# A minibinder at the acidic face of a GNAT acetyltransferase

The starting design is a 65-residue minibinder that lays its strands and loops against a GNAT family N-acetyltransferase from a Solirubrobacterales bacterium.

The target: MIARVNIRNAAQAEAPVLEELQRRSSDVWEQYREQLAAHPDAIELPQAFVDNKWVRVAVDVEGTPVGFSVVIPTDGPVHELDGLFVEPRHMSSGVGRALIEDAAARASAQGAEALEVTVGPAQGFYERVGFTLIGAAQTRFGPAVRMRRDLQQ

The starting binder: NLIERVREKLRERFPDEDTVDRLLRRFEEWLEENGGRPSWAQGYDGGREYIIRVKDDRVIIARKR

The predicted pose of the binder on its target:
Amino acid sequence: MIARVNIRNAAQAEAPVLEELQRRSSDVWEQYREQLAAHPDAIELPQAFVDNKWVRVAVDVEGTPVGFSVVIPTDGPVHELDGLFVEPRHMSSGVGRALIEDAAARASAQGAEALEVTVGPAQGFYERVGFTLIGAAQTRFGPAVRMRRDLQQ
Amino acid sequence: NLIERVREKLRERFPDEDTVDRLLRRFEEWLEENGGRPSWAQGYDGGREYIIRVKDDRVIIARKR
């Protein structure tokens, strides 16, 4: 079945549920599993981000969260894709792409020229949804890459 | 160091050093209140709220809408 999802702002009380979704999504990657066990504070979805409507949630037909994105709208031309997480059993079902297209549309409507993201293990996914490599980066858990998707036509 | 990175980012956003100093001091207070493990803080200038987001090697300043 092609995943049919609706995307909405996160509800005020949803941060804990989304943090657990982030944990399950991150545990797919073995190196993150060890790091998250050693640093339980690494998963945090600030209530301020939810309150500012920077958190978008993909829900299935039953209303269950199956993924979410966080986009921080800077004053500059580049908005930050702070996070993108998909429930493991829904990976490869189009949820991630739907969240990226939602993020791109919202950022473009706000005048952004690009989205940028720091990517660890999922570089191929971001390439398939229109991001290109622009440089090296570092995360708390090791080396990564910086990627950009232009939003101008 | 983190404090200098936040200062540099604030200077890119705000030309007034007094504004930079006020927001940086708010970030330092937040850092102390949270055990030295920053991920984000709120700052205020001229009645507007700003989010200072720190993640990995990046510092991001965002205006609360």
């Amino acid at each position: 079945m092609i995943a049919r999802v609706n995307i909405r702002n996160a509800a005020q009380a949803e941060a804990p549920v989304l943090e657990e979704l982030q944990r399950r999504s991150s545990d797919v990657w073995e190196q993150y599993r060890e790091q998250l066990a050693a640093h339980p504070d690494a998963i945090e979805l600030p209530q301020a981000f939810v309150d500012n409507k920077w958190v978008r949630v993909a829900v299935d037909v039953e209303g269950t969260p199956v993924g979410f994105s966080v986009v921080i709208p800077t004053d500059g031309p580049v908005h930050e894709l702070d996070g993108l997480f998909v429930e493991p059993r829904h990976m490869s079902s189009g949820v991630g792409r739907a969240l990226i297209e939602d993020a791109a549309a919202r950022a473009s409507a706000q005048g952004a020229e690009a989205l940028e993201v720091t990517v660890g293990p999922a570089q191929g996914f971001y390439e398939r949804v229109g991001f290109t490599l622009i440089g090296a980066a570092q995360t708390r858990f090791g080396p990564a890459v910086r990627m950009r998707r232009d939003l101008q036509q | 160091n983190l404090i200098e990175r936040v200062r540099e980012k604030l200077r890119e956003r705000f030309p007034d050093e007094d504004t930079v100093d006020r927001l940086l001091r708010r970030f330092e207070e937040w850092l102390e209140e949270n055990g030295g493990r920053p991920s984000w803080a709120q700052g205020y200038d001229g009645g507007r709220e700003y989010i200072i987001r720190v993640k990995d090697d990046r510092v991001i300043i965002a205006r609360k809408r």

The binder's Arg53 and Lys55 form salt bridges with the target's Asp82, while Arg58 pairs with its Glu80, Arg13 and Arg63 with its Asp75, and Arg37 with its Asp41. Between the charges, the binder's Trp40 rests on the target's Pro46 and Ala48, and Ile51 and Ala62 meet the target's Trp54.

All structures here are computed, and every verdict on binding comes from a prediction rather than a measurement. Each design adds mutations to the current lead, the best binder so far. Residues are the binder's unless assigned to the target.

## The tail and the central strands

What is the effect on binding of glutamate 17 to arginine, arginine 25 to alanine, glutamate 49 to serine and lysine 64 to alanine? Positive, the prediction says, and this becomes the current lead. Positions 17, 25 and 49 make no lasting contact. Ala64 largely withdraws from the target's Asn52, which now hydrogen-bonds to Arg65's backbone, and Arg63 loses its salt bridge. Shedding two glutamates may suit an acidic partner, but no mutation can be credited alone.

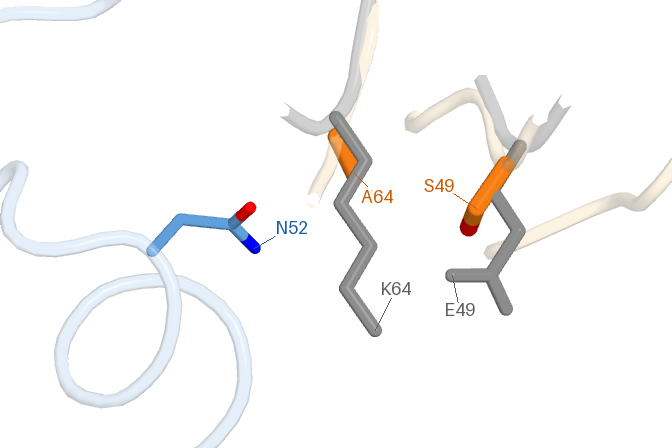
Lysine 64 to alanine and glutamate 49 to serine with the target's Asn52, showing old side chains in gray, new ones in orange and target residues in blue. These views use one predicted model apiece and draw its polar contacts as dashes; the discussion ignores those that don't recur across predictions.

True or false: arginine 13 to aspartate, arginine 53 to methionine, aspartate 56 to phenylalanine and arginine 63 to lysine would favor binding? False; predicted binding is far worse, with no reliable placement of the binder. Methionine cannot replace Arg53's salt bridge, and Asp13 puts a negative charge where the target's Asp75 had a positive partner. Both plausibly hurt.

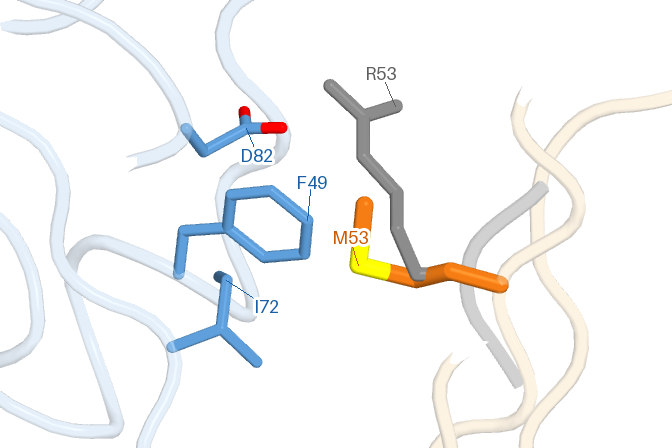
Arginine 53 to methionine, with the target's Phe49, Ile72 and Asp82.

Is the binder improved by arginine 13 to threonine, arginine 37 to histidine, isoleucine 60 to leucine and alanine 62 to isoleucine? It appears not; predicted binding worsens. His37 hydrogen-bonds to the target's Asp41 and Arg140, Leu60 stays against its Glu80, and Ile62 reaches its Ile72. But Thr13 loses the target's Asp75, a loss that may outweigh those additions.

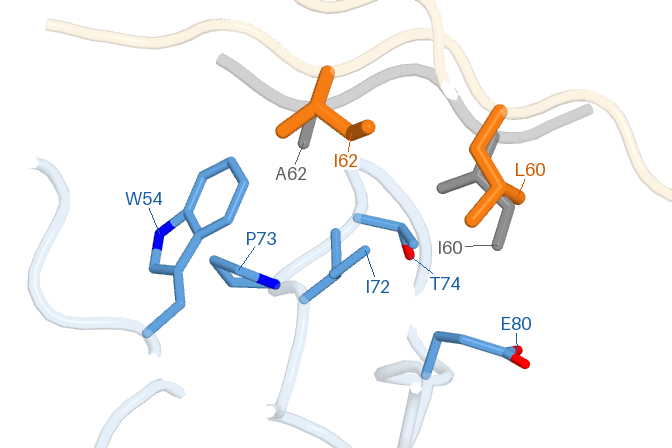
Alanine 62 to isoleucine and isoleucine 60 to leucine, with the target's Trp54, Ile72 and Glu80.

Is a design with serine 39 to alanine, lysine 55 to serine and arginine 58 to tyrosine likely to gain or lose affinity? It is predicted to lose a great deal, and its position becomes uncertain. The mutations remove the hydroxyl that bonded to the target's Glu44 and the charges that paired with its Asp82 and Glu80, so the blame may be shared.

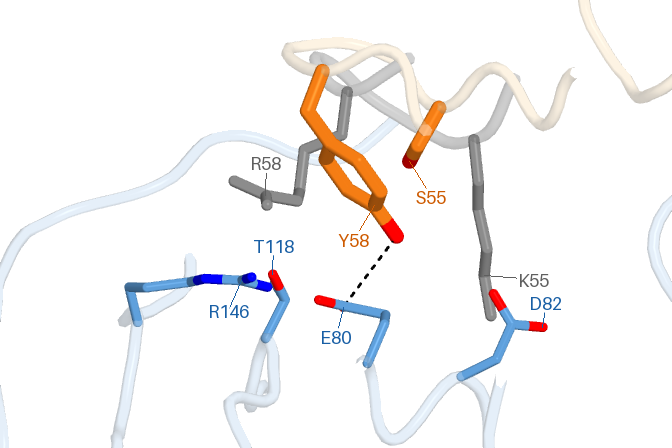
Arginine 58 to tyrosine and lysine 55 to serine, with the target's Glu80, Asp82 and Arg146.

Do glutamine 42 to phenylalanine, arginine 53 to glutamine and arginine 63 to lysine leave affinity intact? No, predicted affinity drops sharply, and no trustworthy complex emerges. Gln42 and Arg63 only grazed the target. Arg53 is the likelier loss, since it lay against the target's Phe49 and Ile72 while pairing with its Asp82, and glutamine is shorter and uncharged.

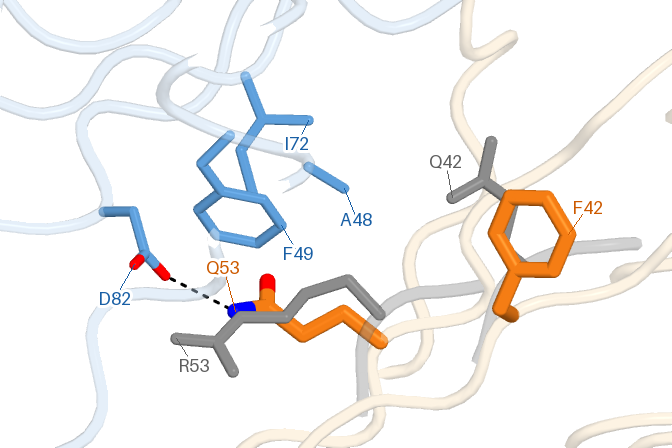
Arginine 53 to glutamine and glutamine 42 to phenylalanine, with the target's Ala48, Phe49, Ile72 and Asp82.

Will the target be bound less tightly after arginine 53 to glutamate, arginine 63 to lysine and arginine 65 to glutamate? Yes, less tightly in the model. Glu65 keeps the backbone hydrogen bond to the target's Asn52. Glu53 still touches the target's Phe49, but leaves its Ile72 and faces its Asp82 with a like charge. The contacts don't explain why this charge reversal fares less badly than the glutamine design.

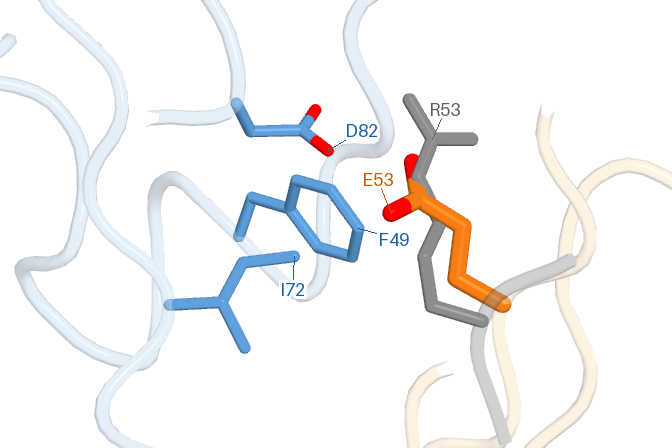
Arginine 53 to glutamate, with the target's Phe49, Ile72 and Asp82.

## The rim of the interface

How do proline 38 to alanine, glutamine 42 to lysine and arginine 65 to glutamine affect binding? Positively, by prediction, making this the current lead. Neither Ala38 nor Lys42 holds on to the target. Gln65 keeps the backbone hydrogen bond to the target's Asn52 but no longer leans against it. No new contact accounts for the gain.

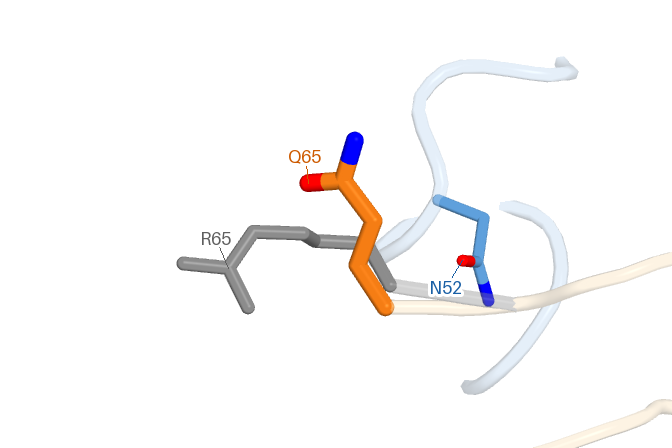
Arginine 65 to glutamine, with the target's Asn52.

True or false: asparagine 1 to aspartate, aspartate 18 to glycine and valine 54 to proline would favor binding? False; predicted binding is about the same, so the current lead stays. None of these positions has a lasting contact. Elsewhere, Ile60 gains the target's Ile72 while Arg58 loses its salt bridge to the target's Glu80.

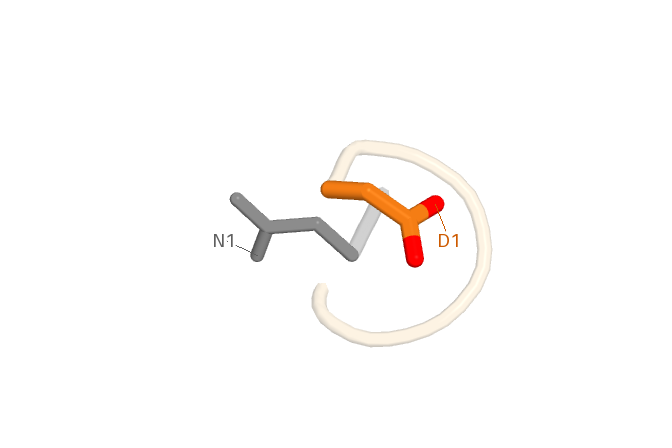
Asparagine 1 to aspartate, with no target residue near enough to draw.

Does the binder benefit from arginine 37 to aspartate, lysine 42 to glutamine, alanine 64 to arginine and glutamine 65 to arginine? It appears not; modelled binding is far worse. Asp37 gives up the salt bridge to the target's Asp41. Arg64 hydrogen-bonds to the target's Asn52, but Arg65 loses its backbone bond there and sits against the target's Lys53, where like charges may repel.

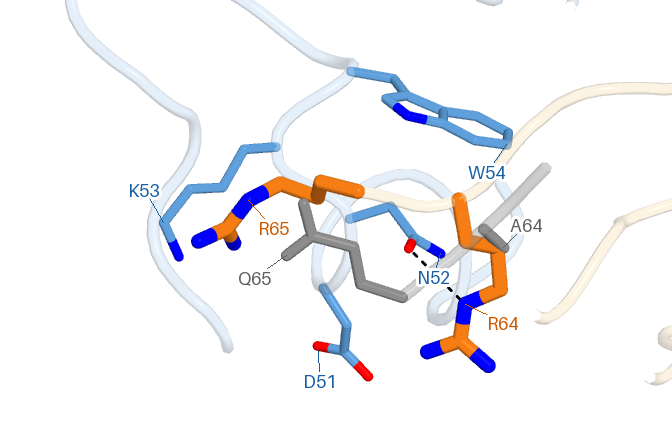
Glutamine 65 to arginine and alanine 64 to arginine, with the old binder laid onto the new pose beside the target's Asn52 and Lys53.

Would affinity rise or fall with arginine 13 to tyrosine, tryptophan 40 to glutamate, alanine 41 to glycine and glutamine 65 to arginine? It is expected to fall steeply. Tyr13 touches the target's Asp75 without a salt bridge. Glu40 loses the indole's hydrogen bond to the target's Glu44 and only brushes its Pro46 and Ala48, a nonpolar patch that probably suits a ring better. Arg65 again approaches the target's Lys53.

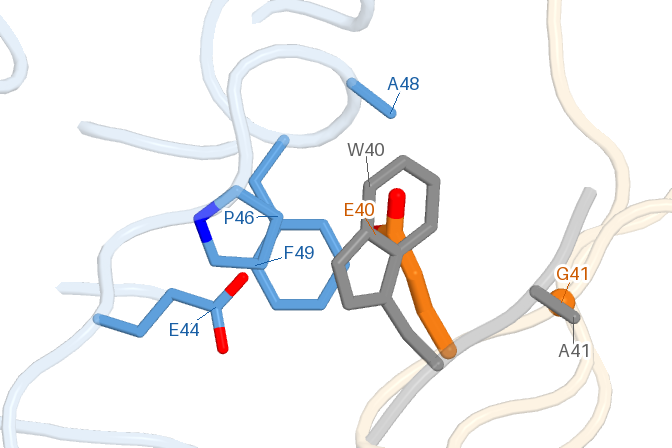
Tryptophan 40 to glutamate and alanine 41 to glycine, with the target's Glu44, Pro46, Ala48 and Phe49.

Does affinity survive arginine 48 to tyrosine, alanine 64 to arginine and glutamine 65 to arginine? No, computed affinity drops heavily. Position 48 makes no lasting contact either way. Arg64 bonds to the target's Asn52 and Arg63 regains its salt bridge, yet Arg65 loses hold of the target. That lost backbone bond may matter, though the contacts hardly explain so large a fall.

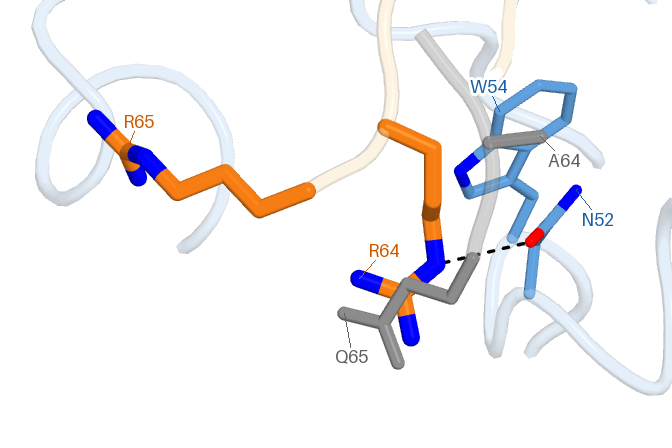
Alanine 64 to arginine and glutamine 65 to arginine, with the target's Asn52 and Trp54.

## The acidic patch and its neighbors

Will the target be held less tightly after arginine 53 to lysine, lysine 55 to arginine, arginine 58 to tyrosine and isoleucine 60 to asparagine? Yes, far less tightly by prediction, with no dependable pose. Positions 53 and 55 stay positive but change shape, while the target's Glu80 loses both its charged partner and its nonpolar neighbor. Keeping charges opposite the target's Asp82 seems insufficient.

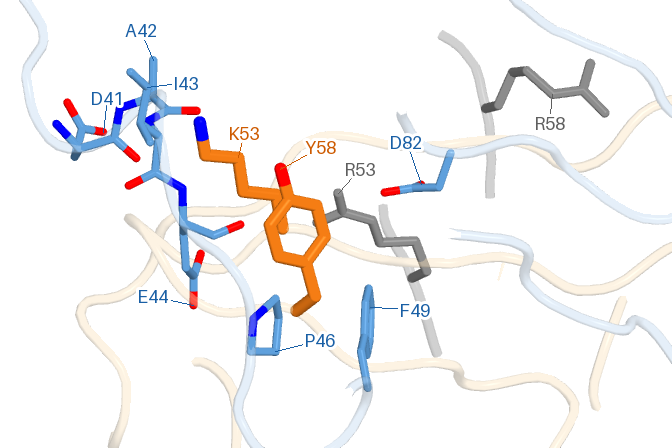
Arginine 58 to tyrosine and arginine 53 to lysine, with the variant laid onto the earlier design's pose near the target's Glu44, Phe49 and Asp82.

What do arginine 13 to tyrosine, arginine 53 to phenylalanine and alanine 64 to lysine do to binding? The predicted effect is strongly negative, and the binder's placement is unresolved. Aromatic rings can cover surface, but cannot replace the salt bridges to the target's Asp75 and Asp82, which may explain the loss.

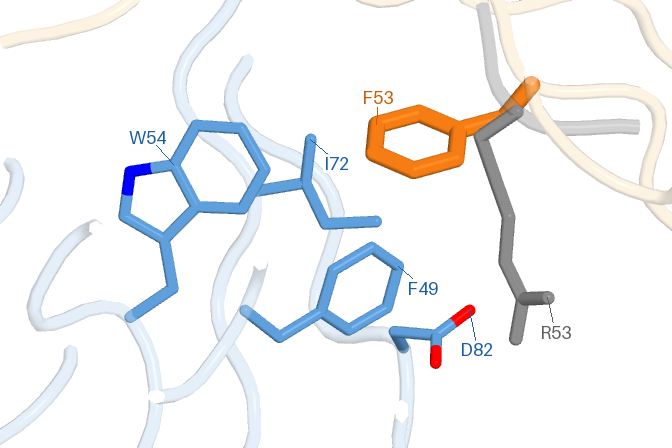
Arginine 53 to phenylalanine, with the target's Phe49, Trp54, Ile72 and Asp82.

True or false: arginine 53 to lysine, aspartate 56 to leucine and alanine 64 to glutamate would favor binding? False; they are predicted to disfavor it. Lys53 keeps the salt bridge but loses the target's Phe49, suggesting that arginine's broad, flat tip matters too. Leu56 cannot hydrogen-bond to the target's Arg140 backbone. Glu64 bonds to the target's Asn52, but Lys55 and Gln65 each lose a hydrogen bond.

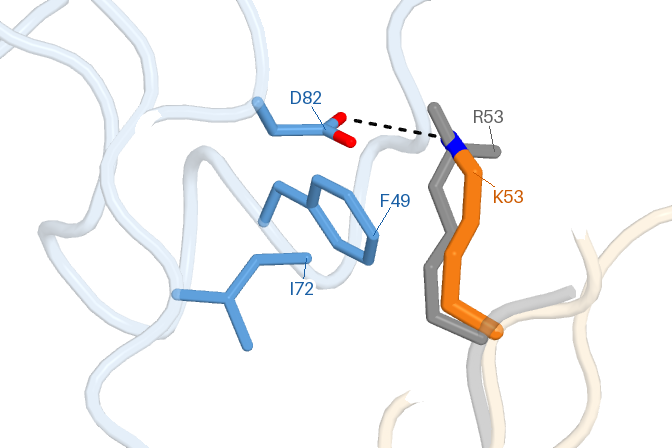
Arginine 53 to lysine, with the target's Phe49, Ile72 and Asp82.

Is the binder better with arginine 13 to glycine, isoleucine 61 to methionine and alanine 64 to phenylalanine? It appears not; predicted binding is much worse. Met61 stays peripheral, and Phe64 settles against the target's Asn52 and Trp54 while Gln65 loses its backbone bond. Gly13 abandons the target's Asp75 and may loosen the first helix. Arg63 picks up that aspartate, apparently without compensating.

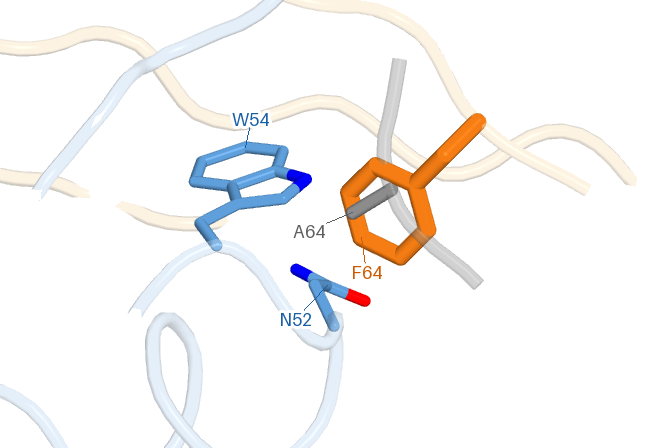
Alanine 64 to phenylalanine, with the target's Asn52 and Trp54.

Is affinity likely to be gained or lost with arginine 58 to tyrosine, isoleucine 60 to alanine, isoleucine 61 to leucine and alanine 64 to glycine? Lost, by a wide predicted margin, and the model cannot place the binder with confidence. Ala60 offers little bulk against the target's Glu80. Every design with Tyr58 has ended this way, though always alongside other interface mutations.

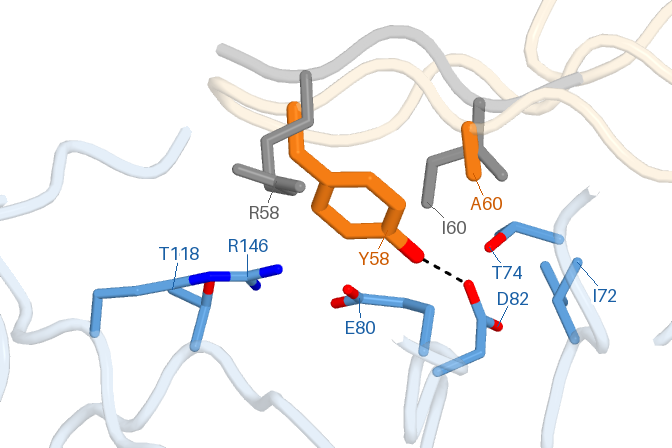
Arginine 58 to tyrosine and isoleucine 60 to alanine, with the target's Ile72, Glu80 and Arg146.

Do arginine 37 to glutamate, glycine 43 to valine and valine 54 to proline leave affinity unchanged? No, predicted affinity increases, and this becomes the current lead. None of the new side chains holds the target, and the salt bridge to its Asp41 disappears. Ile60 gains the target's Ile72 and Arg58 loses its salt bridge, but both happened in the earlier, neutral Pro54 design. Valine may steady the first strand better than glycine; the contacts don't settle it.

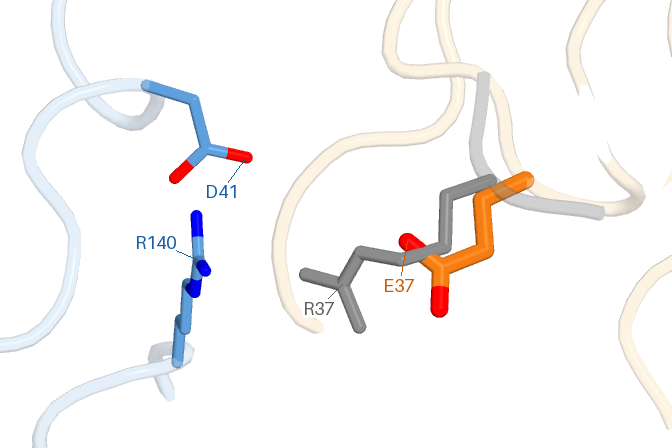
Arginine 37 to glutamate, with the target's Asp41 and Arg140.

## What this target wants

That last design is the best overall, with a confidently modelled interface and predicted binding far better than the start's.

Its sequence: NLIERVREKLRERFPDRDTVDRLLARFEEWLEENGGEASWAKVYDGGRSYIIRPKDDRVIIARAQ

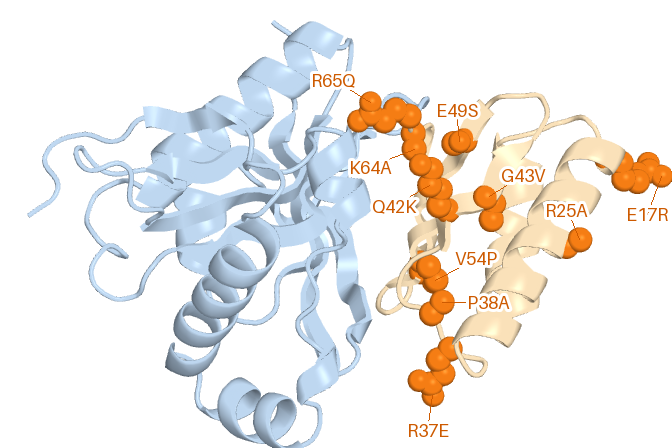
The final complex, with the target in pale blue, the binder in pale orange and side chains that differ from the start as orange spheres.

The predictions favor keeping positive side chains opposite the target's aspartates: Arg13 at Asp75, and Arg53 and Lys55 at Asp82. Arg53 also covers the target's Phe49 and Ile72. Every design replacing Arg13 or Arg53 fares worse, though none changes either alone. Arg58 stays too, although its salt bridge appears dispensable, as does Arg37's.

Around those charges, the favored design places aromatic Trp40 on the target's Pro46, Ala48 and Phe49, and nonpolar Ile51, Ile60 and Ala62 across its Phe49, Trp54 and Ile72. Small polar side chains supply hydrogen bonds: Ser39 to the target's Glu44, and Asp56 and Asp57 to the backbone of its Arg140 and Gln138.

At the tail, the predictions favor a small Ala64 and a neutral Gln65 beside the target's Asn52. They argue against arginines at these two positions, tyrosine at 58, and trading the central salt bridges for extra nonpolar contact. The gains come with changes at or beyond the rim, while the central side chains stay as they began.